Editing a minibinder against elongation factor Ts

The target was elongation factor Ts from the Bacteroidota/Chlorobiota group, possibly a single domain of it: MHPGNKLASLVGFNLSSVDNIEDIGKNIAMQIAAMNPLGLNEADITQDIIDKEVEIGKDLARQEGKPEEMLEKIAMGRLKKFFKENTLINQTYIKDSKKTVMQYLKDANTDLRIGSFKRVSLG

The starting design was a 67-residue minibinder: SVRDLLRRFFSDEDVEMIARFFGGFAEVELLALKSVVDDRGIRTTFFLFRKPGAPFALLRIGPDDNQ

This is the structural model for those sequences.
């Protein structure tokens, strides 16, 4: 991505009447722009991507000299971190590092969910 | 119209992607539009949209900002 390129973030919700939705939507759109999630939750991550991440994790552990019998367990731990960093609702919320995005939404309105999102480079 | 407004910011191709996100622009209402300018002079613009009876959607256009 070139420096100075613009970025569009779209987020759609599940509700049509929510107090402060303008501020909430703004905060989530900024999260999407900053942290570039691959999907909303774990279900949005394809098995092909999961398989590739597991193999990467095994290869890295092997390079570190870890015993062959431990590689699967180590790779699964890395996969957990991968999901946390790359799914929107599980990401650490950039405006308050003590919350996930899911917790931020729940704190704002217990029924509010993200229905969909898109992140699009405009350059 | 919403389409004409968005053409000021987006290519025709990107406007069609946004249209798919809304399921078309029919009855889409612009509820709010706000721009902020940061210390570098870079503008970020927020649009709040809704179809009557449908859930809210928010569009942000601004820098690719990893803060």
């Amino acid at each position: 991505m070139h420096p100075g390129n613009k970025l569009a973030s779209l987020v759609g919700f599940n509700l049509s009447s929510v107090d402060n939705i303008e501020d909430i939507g703004k905060n989530i759109a900024m999260q999407i722009a900053a942290m570039n999630p691959l999907g909303l939750n774990e279900a949005d991550i394809t098995q092909d991507i999961i398989d590739k991440e597991v193999e990467i994790g095994k290869d890295l552990a092997r390079q570190e000299g870890k015993p062959e019998e431990m590689l699967e367990k180590i790779a699964m731990g890395r996969l957990k971190k991968f999901f946390k960093e790359n799914t929107l609702i599980n990401q650490t919320y950039i405006k308050d590092s003590k919350k996930t995005v899911m917790q931020y939404l729940k704190d704002a309105n217990t029924d509010l969910r993200i229905g969909s999102f898109k992140r699009v480079s405009l350059g | 119209s919403v389409r004409d407004l968005l053409r000021r910011f987006f290519s025709d191709e990107d406007v069609e992607m946004i249209a798919r996100f809304f399921g078309g622009f029919a009855e889409v209402e612009l509820l709010a539009l706000k721009s902020v300018v940061d210390d570098r002079g870079i503008r970020t613009t927020f649009f709040l949209f809704r179809k009557p009876g449908a859930p809210f959607a928010l569009l942000r256009i601004g820098p690719d900002d990893n803060q």

The site centred on a target strand running from L7 to F13. The binder's third strand paired with it through backbone hydrogen bonds and reached the adjoining loop at L15 and S16. On one side, binder side chains met the target helix spanning I21 to A33. On the other, the binder's second helix lay against the target's C-terminal stretch, including K118, V120 and L122.

All structures and binding outcomes here were computed, not measured. Each variant was made from, and compared with, the best design so far, called the reference.

1. The D4E+F10L variant's predicted affinity for the target increased greatly. Binder position 4, in the first helix, made no steady contact with either side chain, while loop position 10 rested on target L122 both before and after. Elsewhere, binder N66 gained contact with target A34, and a few contacts disappeared, including the salt bridge from binder D64 to target R119. Leucine may fit beside L122 more easily than a rigid ring, but neither edit was tested alone. Both were carried forward.

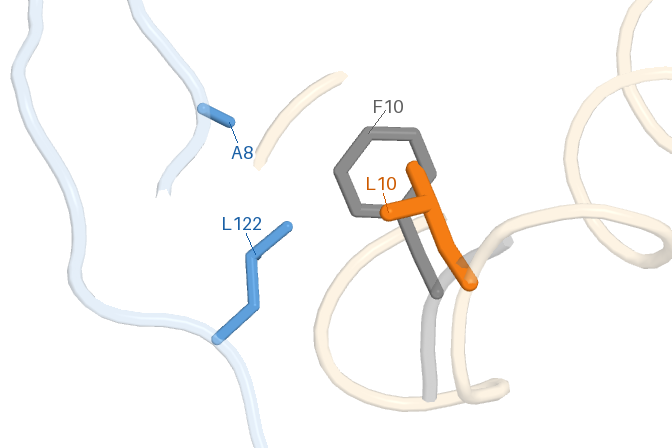
F10L is shown with target A8 and L122, with the old side chain in gray, the new one in orange and target residues in blue. Throughout, dashed lines are the polar contacts of just the one model drawn; only those that persist from model to model count as bonds in the text.

2. Binding-wise, the F9L variant was predicted to be essentially unchanged. Both side chains at this first-helix position only grazed target K6, so the ring probably had little to contribute. The edit was not kept.

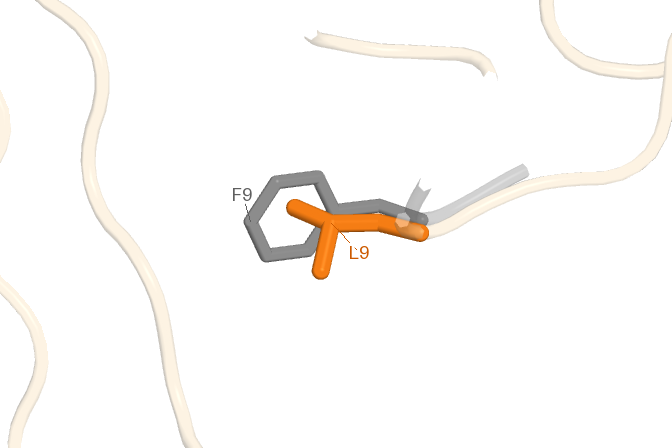
F9L is shown alone, with no target residue near enough to be drawn.

3. For the D64N variant, modelled affinity relative to the reference stayed level. This binder loop residue leaned on target L7 as either an acid or an amide. Its salt bridge had already gone, which may explain why the charge was dispensable. D64 remained.

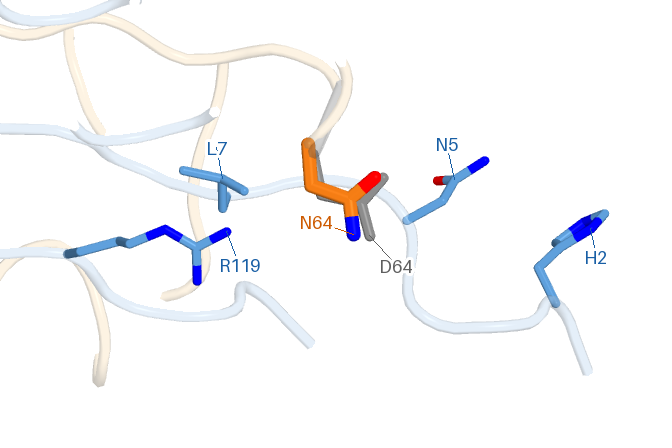
D64N is shown with target H2, N5, L7 and R119.

4. The G62S variant's computed affinity decreased. Serine preserved this third-strand position's backbone hydrogen bond to target L7. Binder N66 left target A34, but that had also happened without penalty in variant 2, so the contacts did not explain the decline. Glycine, which allows backbone shapes that other residues resist, was retained.

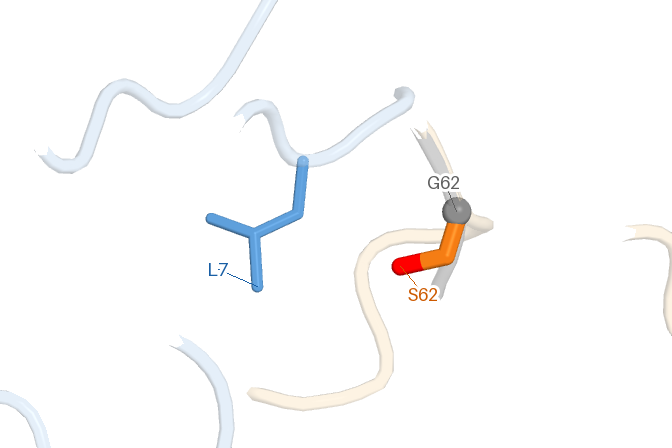
G62S is shown with target L7.

5. Binding-wise, the F56W+A57D variant was predicted to be severely impaired. In the binder's third strand, F56 had formed backbone hydrogen bonds to target F13 and L15 and nestled against S16, S17, V18 and I21. Tryptophan lost both bonds and kept only S16 and I21, and binder R50 lost its hydrogen bond to the target S16 backbone. Position 57 barely reached target V11 and G12 in either form. A bulkier ring and a charge near an uncharged strand could each have hurt, and both edits were discarded.

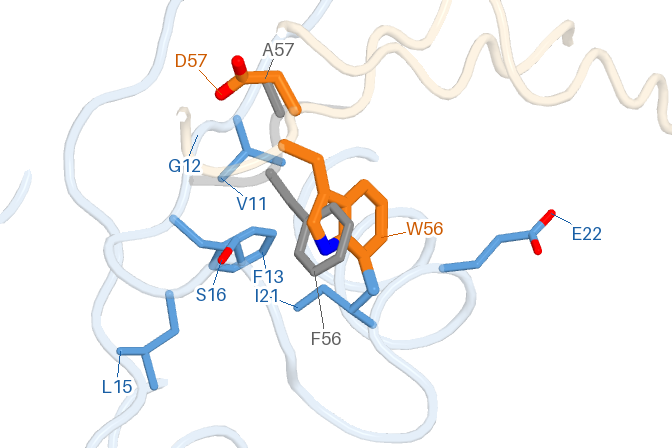
F56W+A57D is shown with target V11, G12, F13, L15, S16, I21 and E22.

6. For the D14Y variant, predicted affinity relative to the reference rose. Aspartate in the binder's second helix had touched only target L122. Tyrosine covered both V120 and L122 and hydrogen-bonded to the S121 backbone, while binder F21 gained contact with target K118. An uncharged residue plausibly suited this hydrophobic patch better than a carboxylate. This variant became the reference.

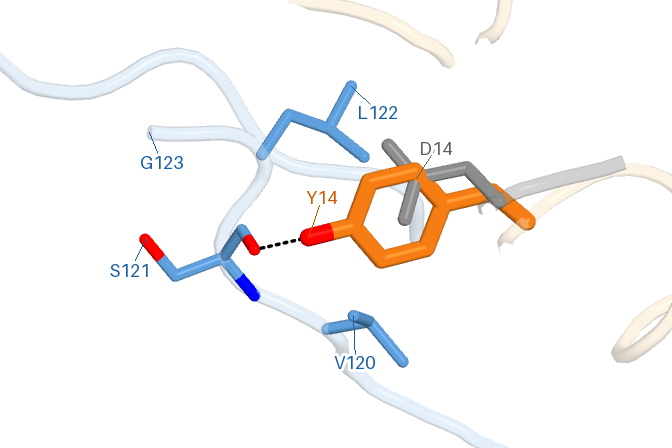
D14Y is shown with target V120, S121, L122 and G123.

7. The F56W variant's modelled affinity decreased. Without A57D, tryptophan held the backbone hydrogen bond to target F13 and added one to the S16 backbone, but lost the L15 bond and the packing on S17 and V18. Binder R50 again let go of target S16. The larger ring seemed to fit poorly between the target's loop and helix, so F56 stayed.

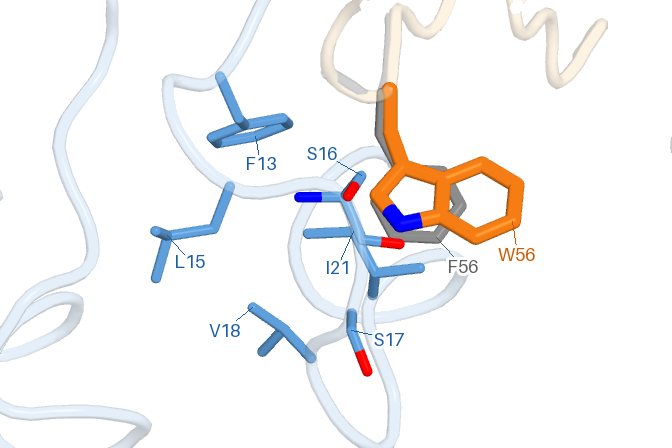
F56W is shown with target F13, L15, S16, S17, V18 and I21.

8. Binding-wise, the Y14M+L59A variant was predicted to be impaired. Methionine kept contact with target V120 and L122 and reached K6, L7 and A8, but gave up the S121 hydrogen bond. Alanine in the third strand still touched target L10, though with much less hydrophobic surface to offer. Binder L10 lost target L122, and binder K34 lost its salt bridge to target E22. New contacts evidently did not compensate, and the cost could not be assigned to either edit. Neither was kept.

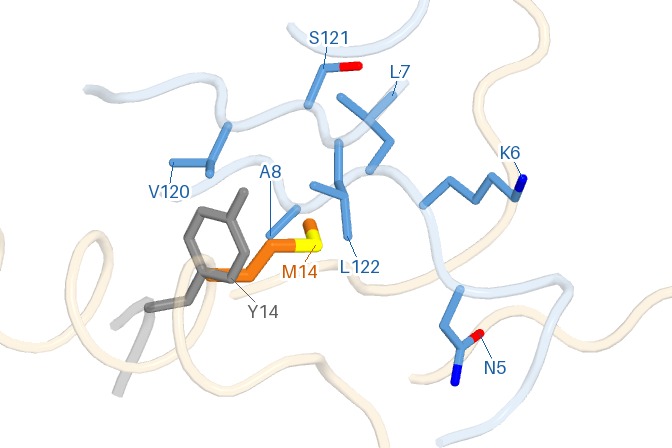
Y14M is shown with target N5, K6, L7, A8, V120, S121 and L122.

9. For the R50A variant, computed affinity relative to the reference stayed level. Arginine in the binder's second strand had hydrogen-bonded to the target S16 backbone, whereas alanine made no lasting contact. That bond was apparently worth little, as is common where water competes for polar groups. The reference was unchanged.

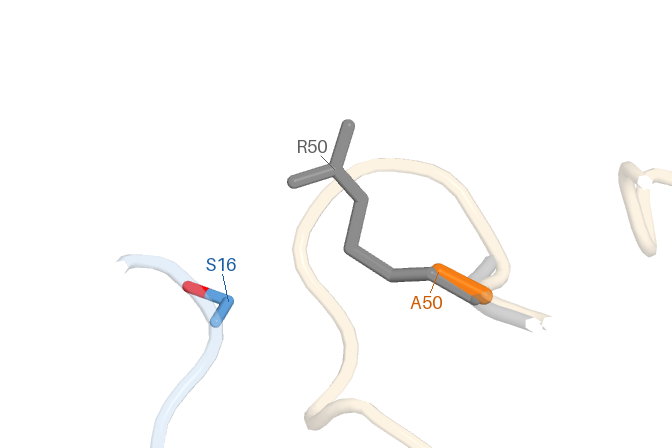
R50A is shown with target S16.

10. The P55L variant's predicted affinity increased. Proline in the third strand had rested on target F13, N14 and L15, but it has no backbone NH to donate. Leucine formed backbone hydrogen bonds with F13 and L15 and packed against both, as well as S16, V18 and I21, taking over the role of binder F56. The pose shifted and the strand pairing slid by one residue, so that binder A57, L59 and I61 now bonded to target V11, S9 and L7. Binder A32 and F46 also gained contact with target E22. A free NH together with a hydrophobic side chain probably enabled this arrangement, and the edit was carried forward.

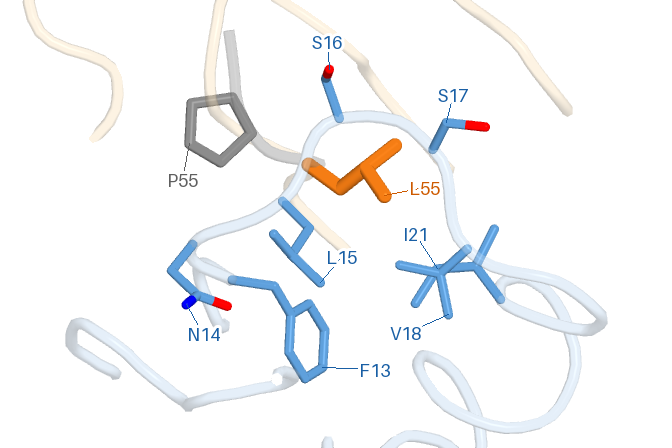
P55L is shown with target F13, N14, L15, S16, S17, V18 and I21.

11. Binding-wise, the A57H variant was predicted to be severely impaired. In the new pairing, alanine bonded to the target V11 backbone and sat against G25 in the target helix. Histidine lost both contacts and lay on G12 instead. The pose moved, pulling binder F46 off target E22 and G25. The space facing G25 probably had room for a methyl group but not a ring, and A57 was retained.

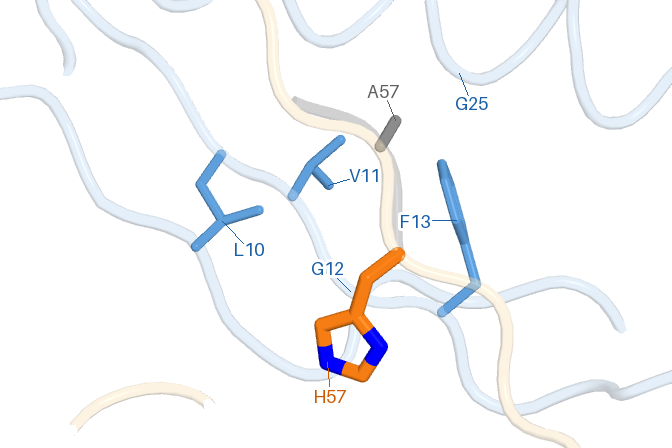
A57H is shown with target L10, V11, G12, F13 and G25.

12. For the I18L+A54L variant, modelled affinity relative to the reference fell. Position 18, in the binder's second helix, packed on target L10 with either side chain. In the third strand, A54 had only brushed target F13, L15 and S16, while leucine settled against polar N14. These contacts offered no clear cause and did not single out either edit. Both were dropped.

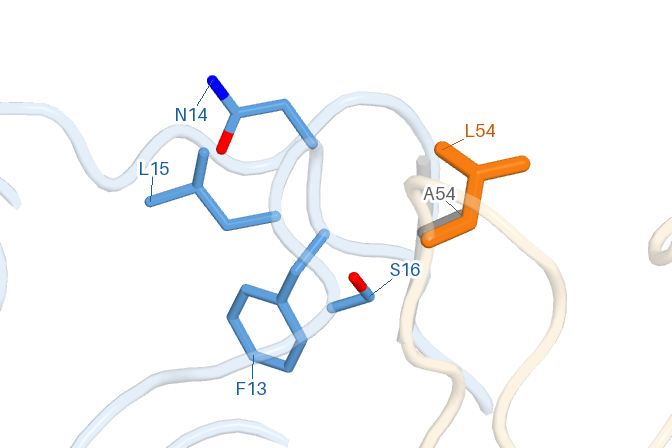
A54L is shown with target F13, N14, L15 and S16.

13. The L55M variant's computed affinity was maintained. Methionine kept both backbone hydrogen bonds and still packed on target F13, S16 and I21, though no longer on L15 or V18. The exact shape of the hydrophobic side chain seemed secondary to the backbone pairing. L55 stayed.

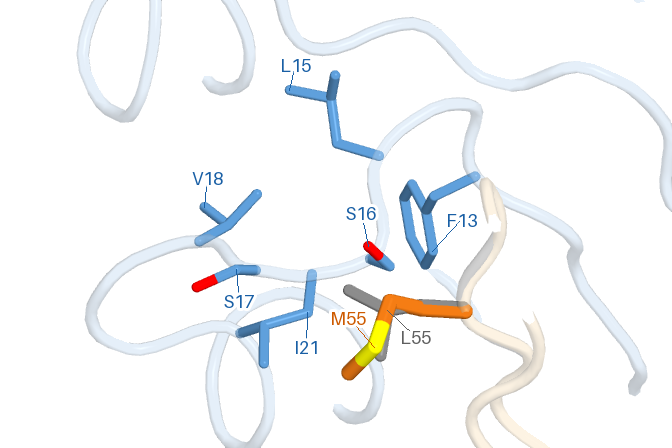
L55M is shown with target F13, L15, S16, S17, V18 and I21.

14. Binding-wise, the F46N variant was predicted to be impaired. From the binder's second strand, phenylalanine had lain across target E22, G25 and K26, whereas asparagine reached only K26. The pose shifted, and binder L55 lost both backbone hydrogen bonds. A broad ring can cover a glycine and the aliphatic stems of charged neighbours, and this likely helped hold the strand pairing in place. F46 was retained.

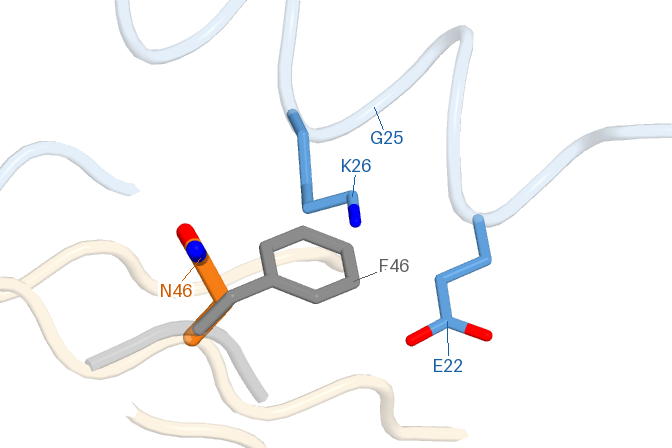
F46N is shown with target E22, G25 and K26.

15. For the R50K variant, predicted affinity relative to the reference stayed level. In the current pose, binder R50 simply rested on target S16, and lysine did the same. As with the earlier alanine, the position appeared tolerant. The edit was not adopted.

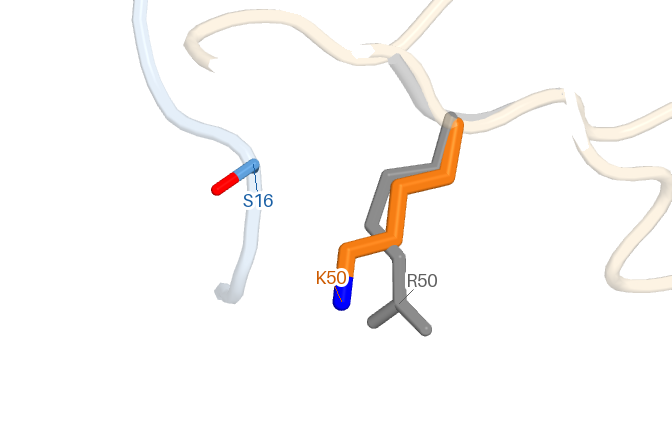
R50K is shown with target S16.

16. The Y14N variant's modelled affinity was maintained. Asparagine touched only target L122, giving up V120 and the S121 hydrogen bond. Tyrosine's extra contacts thus looked dispensable in this pose. Its earlier benefit may have come partly from removing aspartate's charge, although the intervening shift made that uncertain. Y14 remained.

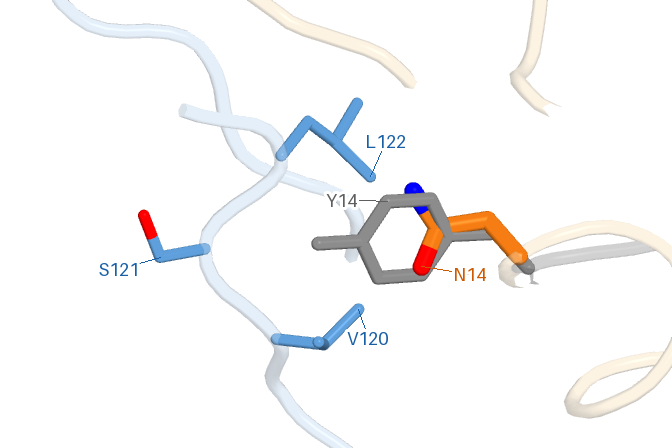
Y14N is shown with target V120, S121 and L122.

17. Binding-wise, the F56I variant was predicted to be impaired. Since the strand had slid, binder F56 had been lying over target G12, and isoleucine scarcely reached V11 or G12. Glycine leaves a hollow on a strand's surface that a flat ring can fill, and the shorter, branched side chain probably left it open. F56 was kept.

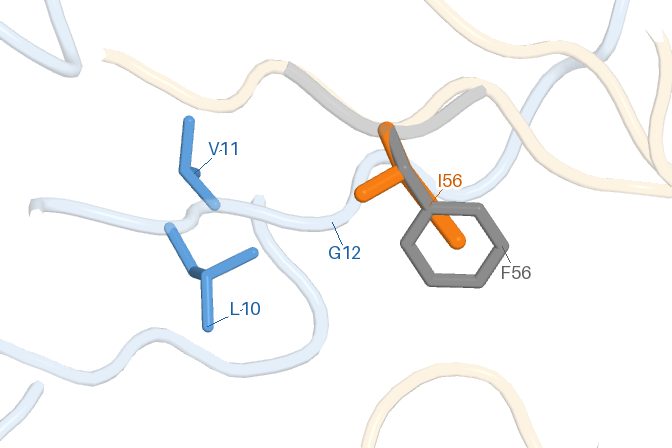
F56I is shown with target L10, V11 and G12.

18. For the L55I variant, computed affinity relative to the reference stayed level. Isoleucine preserved the backbone hydrogen bonds to target F13 and L15 and packed on L15, S16 and I21, losing side-chain contact with F13 and V18. Like methionine, it appeared to supply the essentials, and the reference stood.

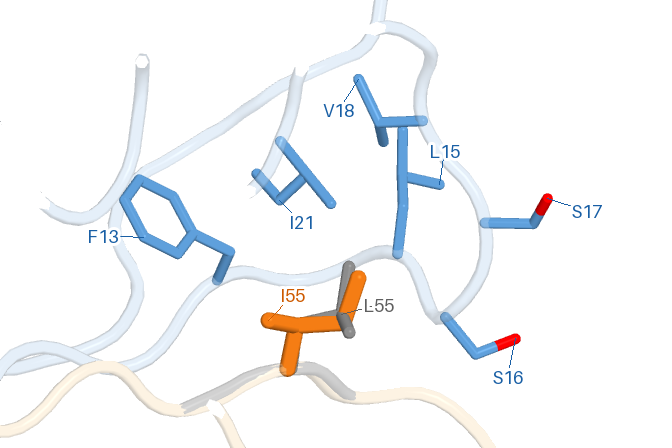
L55I is shown with target F13, L15, S16, S17, V18 and I21.

The best design overall was variant 10, which carried D4E+F10L+D14Y+P55L. It had a confidently modelled interface and was predicted to bind far better than the start.

Its sequence was: SVRELLRRFLSDEYVEMIARFFGGFAEVELLALKSVVDDRGIRTTFFLFRKPGALFALLRIGPDDNQ

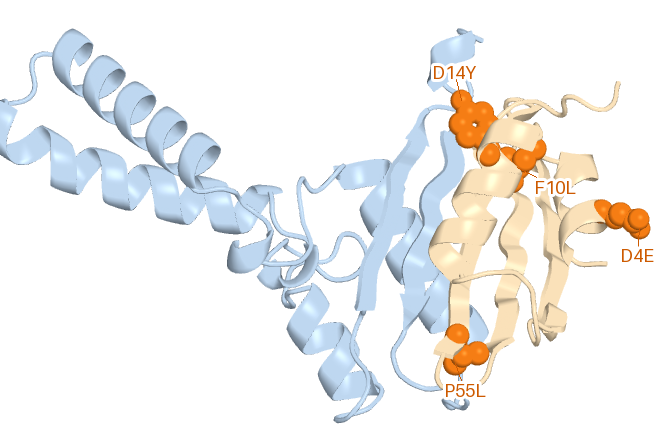
The final complex is shown with the target in pale blue, the binder in pale orange and the side chains that differ from the start as orange spheres.

Against this target, the predictions favored a binder strand paired along target L7 to L15 through the backbones of positions 55, 57, 59 and 61. Position 55 did best with a hydrophobic residue able to donate a backbone hydrogen bond, and leucine, methionine and isoleucine served about equally. Phenylalanine was preferred at 56, over target G12, and at 46, against the target helix, while position 57, facing G25, favored a small side chain.

On the other flank, binder L10, Y14, M17, I18 and F21 covered target L10 and the C-terminal stretch, with either tyrosine or asparagine acceptable at 14. Positions 9, 50 and 64 tolerated the edits tried. The predictions argued against proline at 55, a bulky residue at 57, a small polar one at 46 and isoleucine at 56, and, in the earlier pose, against aspartate at 14, tryptophan at 56 and serine at 62.